# Interface edits in a nanobody designed against an Fe-S oxidoreductase

Target, Fe-S oxidoreductase from *Leucobacter ruminantium* (possibly a single domain): MQLGSRWAAGAEPHRAVPPQLHRLIAEQEAAHPDAASWTLTWLEGRPRCALDDLVIVTLDGAGLAIVESESESSEDDWLD

Starting binder, a nanobody: EVQLVESGGGLVQAGGSLRLSCVASGIIVSNYRLAWYRQPPGNERDWVATIWGDLLVYADSVKGRFTVSRDNAKNTLYLQMNSLEPEDTATYYCWDALNKIWGQGTLVTVSS

Co-folded model of the target and the binder:
């Protein structure tokens, strides 16, 4: 297990967050205005930015930015 | 203390235009992720647009009609609203994502 970096929602993301995730990060912060923090982790070499326990902003296999819900990603114990 | 004060609301006919202002104090608008929300009468507050540096993101319902901008010298965020529809009737709020601060709102009424 590799621990990631955390930053407050609304603050500048950790420098390791790929810029192609910024649009979706902004959209998810807007959709969840009361959310507190983002956590960056890595899964199979792909960055995963989790907003509290609500959603995950990540890259798919083609390198396209996508949003996953925590319930959609948590069935197999993929902990952030 | 962080404060956001919206202004520029009023009554406008459908098809018309209006520009809202959000004057900030306690923060520098260019350094912060700021957003516009709106609350139609009797409904929940809906996101309208976000500005983050040069990144502008809009809700689908307003794309092509609304434009967010800022004037750093006046520490002010703007929402230019064109081609207004009655469904745009709402109280419009400015929001600071980091500090979780809302403005007091400004009412926009679009008549048919």
């Amino acid at each position: 297990m590799q621990l990631g970096s955390r930053w407050a929602a609304g603050a500048e993301p950790h420098r390791a967050v790929p810029p192609q995730l910024h649009r979706l990060i902004a959209e998810q912060e807007a959709a969840h205005p009361d959310a507190a923090s983002w956590t960056l982790t890595w899964l199979e070499g792909r960055p995963r930015c989790a907003l509290d326990d609500l959603v995950i902003v990540t890259l798919d296999g083609a390198g396209l930015a996508i949003v996953e819900s925590e319930s959609e990603s948590s069935e197999d114990d993929w902990l952030d | 203390e962080v404060q956001l004060v919206e202004s520029g609301g009023g009554l406008v006919q459908a098809g018309g235009s209006l520009r809202l202002s959000c004057v900030a104090s306690g923060i520098i608008v260019s350094n912060y992720r700021l957003a516009w929300y709106r609350q139609p009468p009797g409904n929940e507050r809906d996101w309208v647009a976000t500005i983050w540096g040069d990144l502008l993101v809009y809700a689908d319902s307003v794309k092509g009609r609304f434009t967010v901008s800022r004037d750093n010298a006046k520490n002010t965020l703007y929402l230019q609203m064109n081609s207004l529809e009655p469904e745009d009737t709402a109280t419009y709020y400015c929001w600071d994502a980091l500090n979780k601060i809302w403005g007091q709102g400004t009412l926009v009424t679009v008549s048919s």

The site comprised a target helix spanning His22 to Ala31 and flanking segments at Ala8 to Pro13 and Pro33 to Ala35. The helix presented small Ala26 and Ala30 among charged Arg23, Glu27 and Glu29.

All structures and binding effects described here were computed and, however plausible, remain predictions. Numbering is sequential along each chain, not by an antibody scheme. Edited residues belong to the binder, and their contact partners to the target. Each candidate was built on and compared with the baseline, the best design up to that point.

## Leu55Gly

Leu55, in CDR2, rested against target His22 and Arg23. Replacing it with glycine decreased predicted affinity. No reliable pose emerged, but lost packing or a more flexible loop may have been responsible.

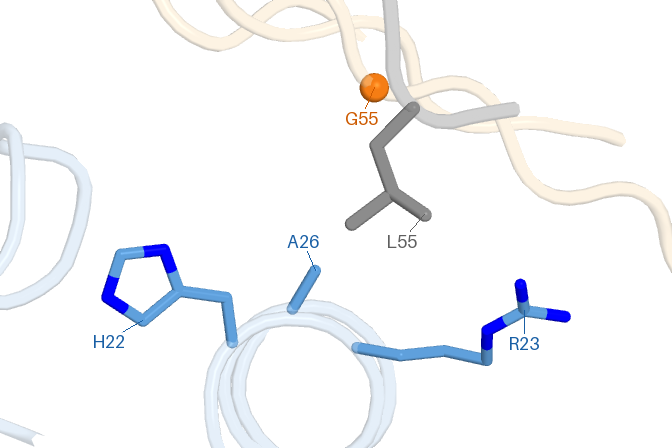
Leu55Gly near target His22 and Arg23, with the old residue gray, the new one orange and target residues blue. These views use one predicted model apiece and draw its polar contacts as dashes; the text goes by what most predictions agree on, which may be fewer bonds.

## Arg33Thr, Leu56Met and Val57Thr

Arg33, in CDR1, touched target Gly10, hydrogen-bonded to the Ala11 backbone and formed a salt bridge with Glu29. In CDR2, Leu56 grazed Arg23 and Val57 met Glu27. The modelled interface deteriorated sharply, and the binder could not be placed confidently. Removing the positive charge beside Glu29 was a plausible cause, though not isolated.

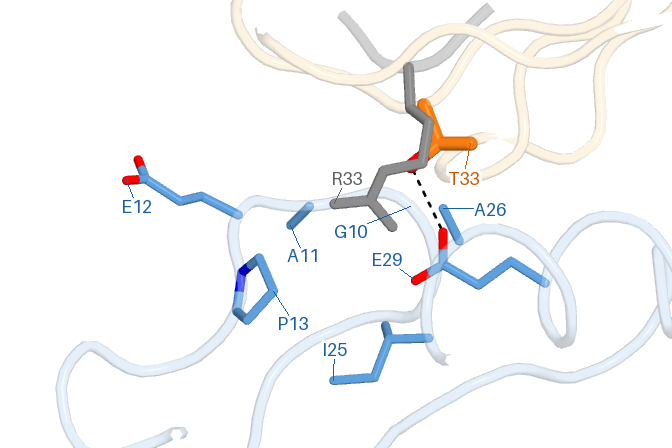
Arg33Thr near target Gly10, Ala11 and Glu29.

## Leu34Met and Val57Ile

Leu34, in CDR1, had no stable contact, whereas Val57 lay against target Glu27. Predicted affinity increased, and both edits entered the baseline. Ile57 reached Arg23 as well as Glu27, while Met34 stayed out of contact. Binder Arg33 and Lys100 also gained contacts. Isoleucine's extra carbon may have covered the helix better, although Met34 could have contributed indirectly.

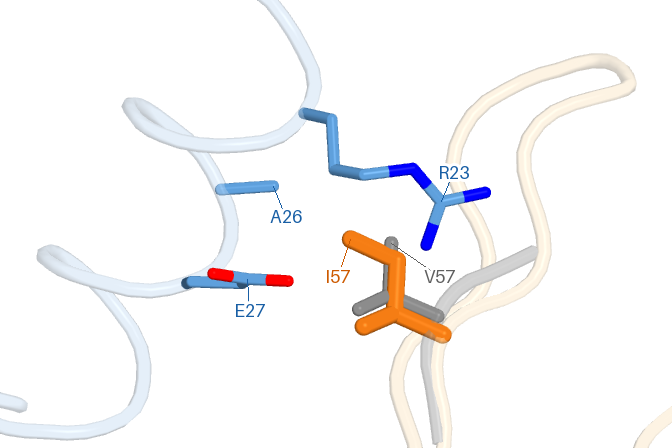
Val57Ile near target Arg23, Ala26 and Glu27.

## Thr50Ile

Thr50, in CDR2, only brushed target Ala26 and Ala30. With isoleucine, the modelled interface improved greatly, and the edit was kept. Ile50 packed against both alanines and Glu27. The small alanines probably left room that a larger, nonpolar side chain filled better than threonine.

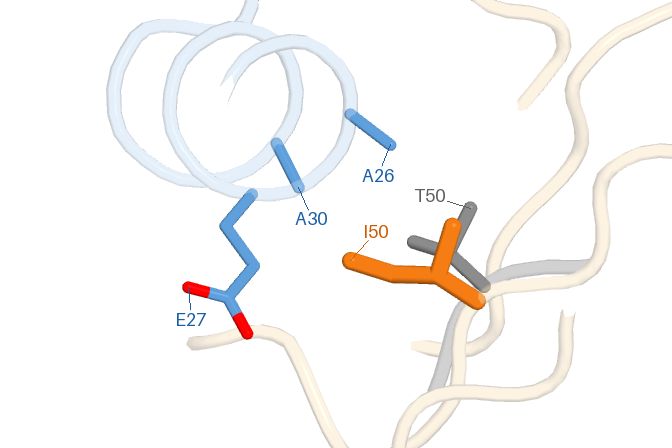
Thr50Ile near target Ala26, Glu27 and Ala30.

## Asn31Leu, Arg33Met and Trp52Lys

Asn31, in CDR1, lacked a steady partner. Arg33 bonded to target Ala11 and Glu29, and Trp52, in CDR2, covered Pro13, His22 and Ala26. Together the edits were expected to help, and all were carried forward.

Lys52 took over the Ala11 backbone hydrogen bond and the Glu29 salt bridge, while Met33 preserved packing against Gly10, Ala26 and Glu29. Leu31 remained disengaged, but neighbouring binder Tyr32 now met Ala11 and Glu12. Dividing charge pairing and packing between separate side chains may have suited the site, though no edit could be credited alone.

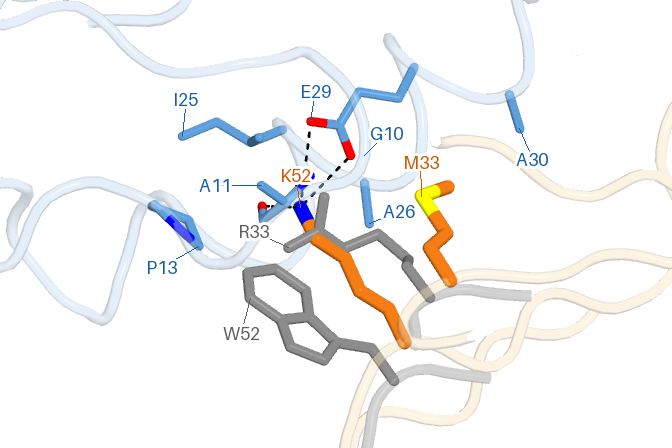
Arg33Met and Trp52Lys near target Gly10, Ala11, Ala26 and Glu29.

## Ile57Gln

Ile57 lay across target Arg23 and Glu27. Glutamine decreased predicted affinity and was dropped, even though it retained both contacts and hydrogen-bonded to Glu27 and the Arg23 backbone. Those bonds may not have repaid the cost of dehydrating and ordering a long polar side chain.

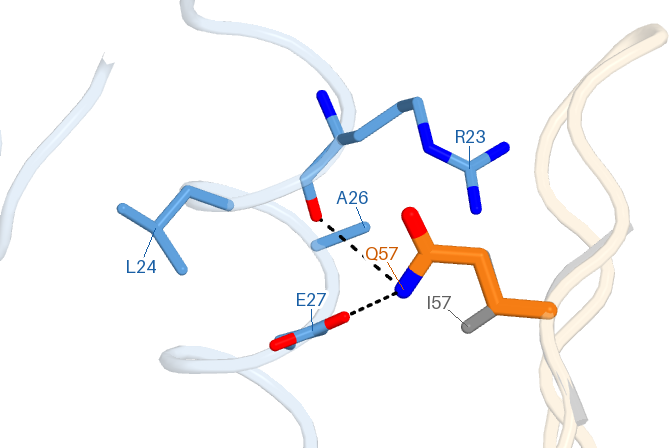
Ile57Gln near target Arg23 and Glu27.

## Tyr32Phe

Tyr32, in CDR1, contacted target Ala11 and Glu12. Removing its hydroxyl left predicted affinity about the same, so the baseline stood. Phe32 kept both contacts, suggesting that the ring supplied the packing.

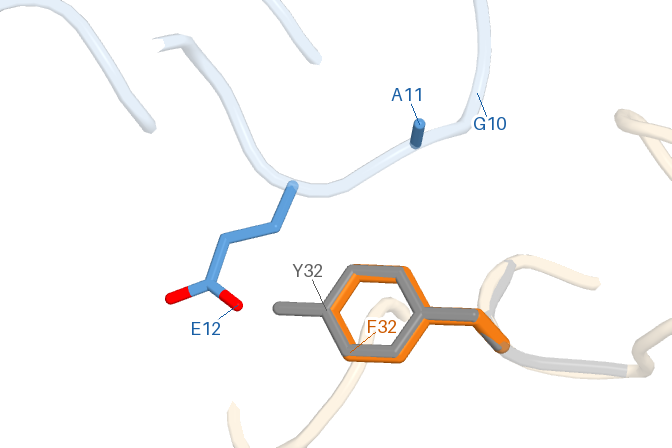
Tyr32Phe near target Ala11 and Glu12.

## Tyr32Asp, Trp95Phe and Leu98Lys

Tyr32 touched target Ala11 and Glu12. In CDR3, Trp95 met Ala30 and Pro33, and Leu98 met Gly10 and Ala11. This candidate was expected to hurt binding and was set aside. Asp32 disengaged, Phe95 kept only Pro33, and Lys98 scarcely reached Gly10. Binder Met33 also lost its former contacts, so the penalty probably reflected thinner packing at several positions.

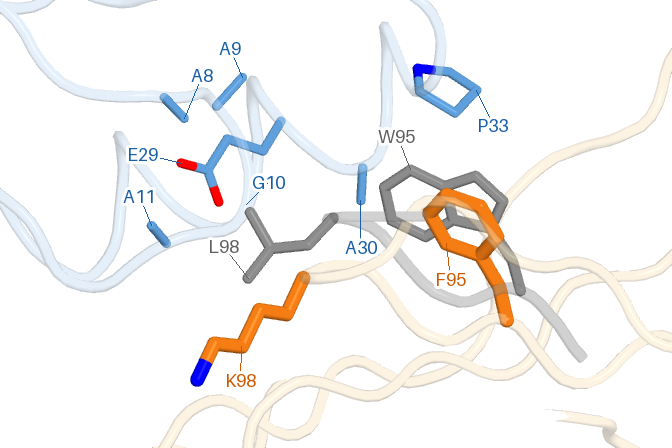
Trp95Phe and Leu98Lys near target Gly10, Ala11, Ala30 and Pro33.

## Leu98Asn

Leu98 sat against target Gly10 and Ala11. Asparagine was expected neither to help nor to hurt, and leucine stayed. Asn98 hydrogen-bonded to the Gly10 backbone, which perhaps offset the lost packing.

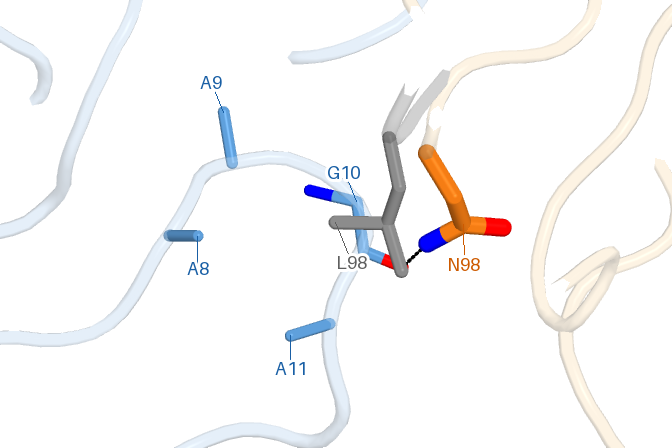
Leu98Asn near target Gly10 and Ala11.

## Leu56Lys, Ile57Glu and Leu98Phe

Leu56 skimmed target Arg23, Ile57 spanned Arg23 and Glu27, and Leu98 contacted Gly10 and Ala11. Predicted affinity decreased steeply. Glu57 formed a salt bridge with Arg23 but sat close to the similarly charged Glu27. Lys56 found no stable partner, and Phe98 only grazed Ala9. Repulsion and lost loop contact may together have outweighed the new bridge.

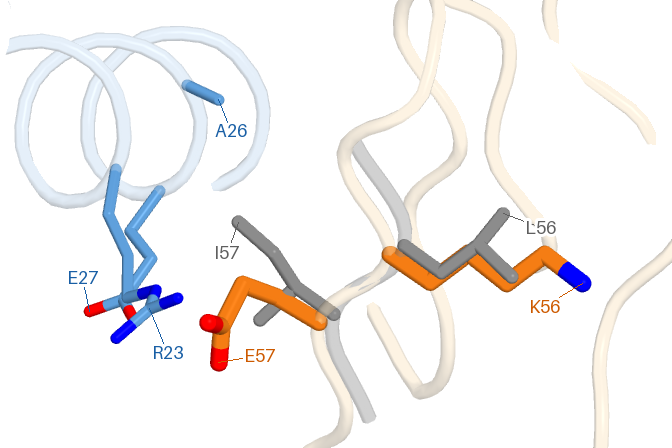
Ile57Glu and Leu56Lys near target Arg23 and Glu27.

## Ile57Thr

Threonine replaced the isoleucine lying over target Arg23 and Glu27. Predicted affinity held roughly level, and the baseline kept Ile57. Thr57 maintained both contacts and hydrogen-bonded to Glu27. Unlike glutamine, it shared isoleucine's branching near the backbone, which may explain why its polarity was tolerated.

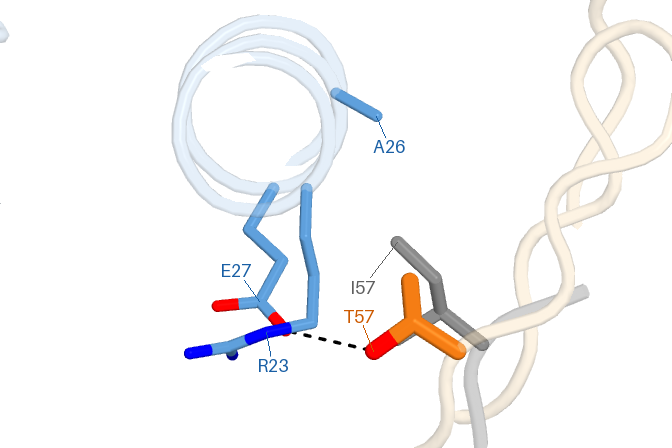
Ile57Thr near target Arg23 and Glu27.

## Met33Trp, Lys52Tyr and Ile57Val

Met33 contacted target Gly10, Ala26 and Glu29, Lys52 bonded to Ala11 and Glu29, and Ile57 covered Arg23 and Glu27. A large deterioration of the modelled interface followed. Trp33 added Ala30 packing and a hydrogen bond to Glu29, and Val57 kept its partners. Tyr52, however, lay against Pro13 and Ala26 without either of lysine's bonds. Aromatic bulk apparently could not replace the charge pair.

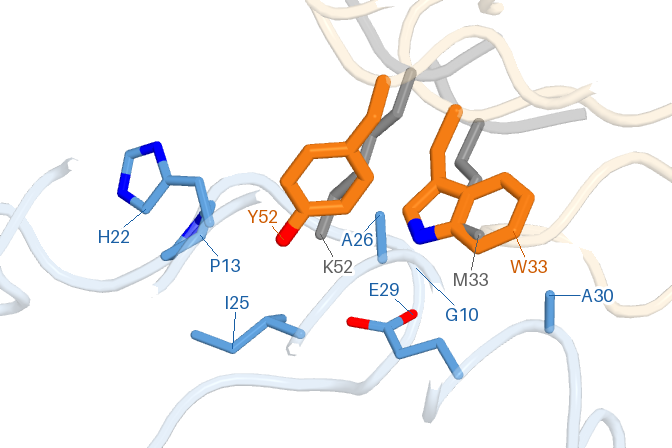
Lys52Tyr and Met33Trp near target Pro13, Ala26 and Glu29.

## Tyr32Leu, Lys52Arg and Leu55Phe

Tyr32 met target Ala11 and Glu12, Lys52 linked Ala11 and Glu29, and Leu55 touched Arg23. The combination decreased predicted affinity. Arg52 kept the salt bridge and bonded to the Gly10 and Ala11 backbones, and Phe55 added His22. Leu32 lost contact, as did binder Met33 with Gly10, so poorer packing on that target loop was a possible cause.

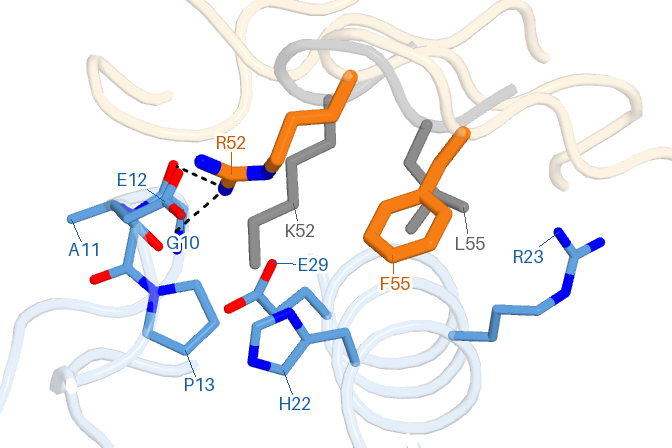
Lys52Arg and Leu55Phe near target Ala11, His22, Arg23 and Glu29.

## Ile50Thr, Lys52Trp and Ile57Val

These edits restored starting residues where Ile50 met target Ala30, Lys52 bonded to Ala11 and Glu29, and Ile57 touched Arg23 and Glu27. The modelled interface deteriorated severely, leaving no dependable pose. With Met33 retained, neither binder position 33 nor 52 offered Glu29 a positive charge, which probably compounded the loss of the isoleucines.

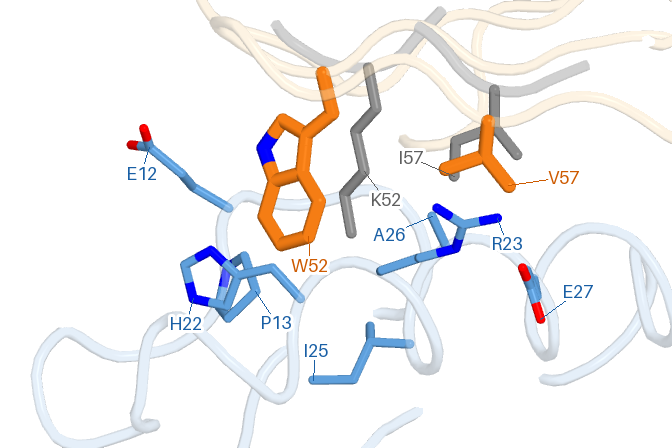
Lys52Trp and Ile57Val near target Pro13, His22, Arg23 and Glu27.

## Leu55Ile

Leu55 leaned on target Arg23. Its isomer made little difference to predicted affinity and was not adopted. Ile55 contacted His22 instead, while the backbone of binder Leu56 hydrogen-bonded to Arg23, suggesting an even exchange.

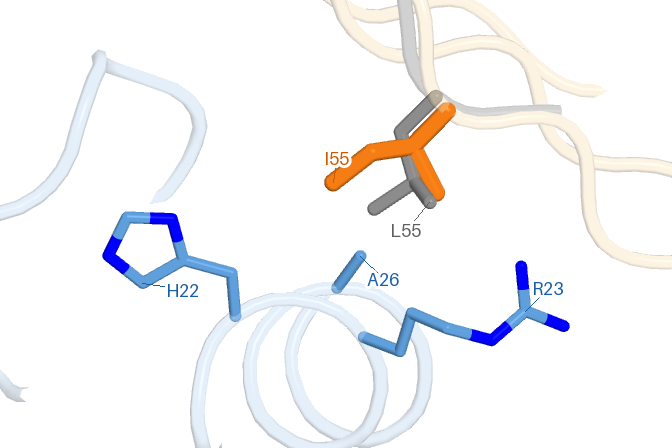
Leu55Ile near target His22 and Arg23.

## Tyr32Asn, Met33Lys and Ile57Val

Tyr32 contacted target Ala11 and Glu12, Met33 lay among Gly10, Ala26 and Glu29, and Ile57 met Arg23 and Glu27. The edits were expected to hurt. Asn32 disengaged, while Val57 kept its partners. Lys33 paired with Glu29, and binder Lys52 gave up Ala11 and Glu29 for a salt bridge with Glu12. The lysines may have competed for one site.

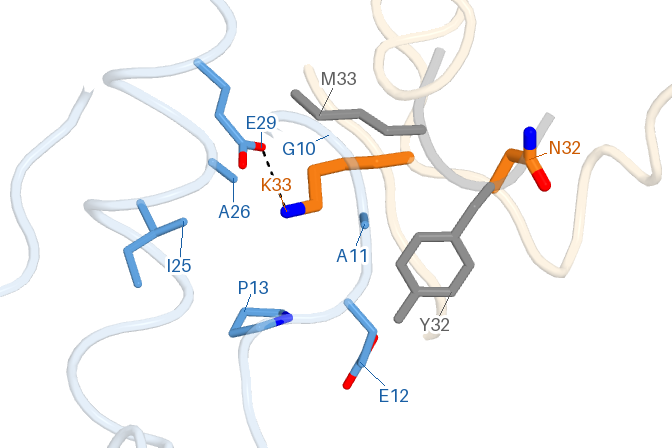
Met33Lys and Tyr32Asn near target Ala11, Glu12 and Glu29.

## Met33Lys and Ile57Val

This candidate retained Tyr32 while replacing Met33, beside target Gly10, Ala26 and Glu29, and Ile57, beside Arg23 and Glu27. Predicted affinity again decreased. Lys33 paired with Glu29, and Val57 kept its contacts. Binder Lys52 retained its Glu29 bridge and gained one with Glu12 but lost the Ala11 bond, while Tyr32 lost its packing. A second positive charge may have unsettled the loop contacts, although valine could have shared the blame.

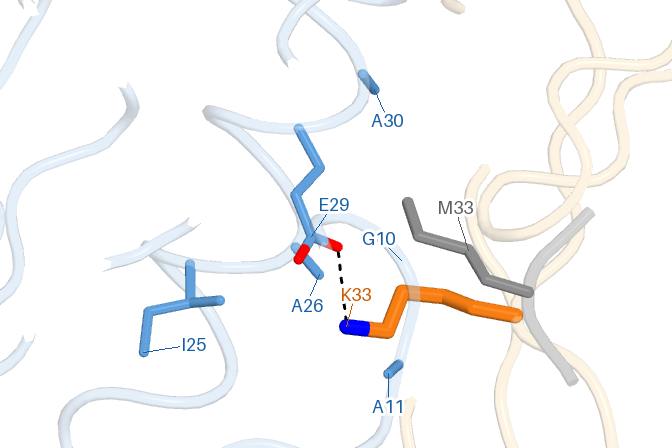
Met33Lys near target Ala11, Ala26 and Glu29.

## Final design and the target's preferences

The best design combined Asn31Leu, Arg33Met, Leu34Met, Thr50Ile, Trp52Lys and Val57Ile. Its interface was modelled confidently and was greatly improved over the start.

Final sequence: EVQLVESGGGLVQAGGSLRLSCVASGIIVSLYMMAWYRQPPGNERDWVAIIKGDLLIYADSVKGRFTVSRDNAKNTLYLQMNSLEPEDTATYYCWDALNKIWGQGTLVTVSS

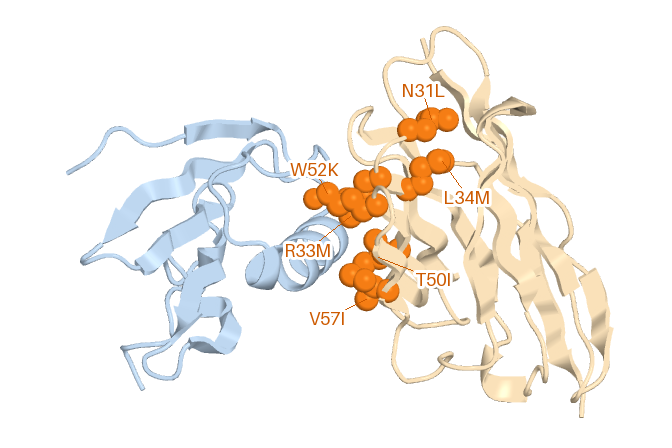
The final complex, with the target pale blue, the binder pale orange and side chains that differ from the start as orange spheres.

The predictions favored nonpolar packing along the target helix, most clearly from binder Ile50 near Ala30. Position 57 suited isoleucine or threonine across Arg23 and Glu27, and position 55 suited leucine or isoleucine. Target Glu29 appeared best served by a single positive partner, Lys52, which also bonded to the Ala11 backbone, with Met33 packed alongside.

Against the target's Gly10 to Glu12 loop, binder position 32 kept contact as tyrosine or phenylalanine, and position 98 accepted leucine or asparagine. Binder Tyr37, Trp47, Trp95, Lys100 and Trp102 completed the interface around target Ala30, Pro33 and Ala35, though none was tested alone.

The predictions disfavored glycine at binder position 55 and glutamine at 57. Less directly, combined edits argued against an acid beside target Glu27, lysines at both 33 and 52, and leaving Glu29 without a countercharge. Extra hydrogen bonds did not by themselves ensure higher predicted affinity.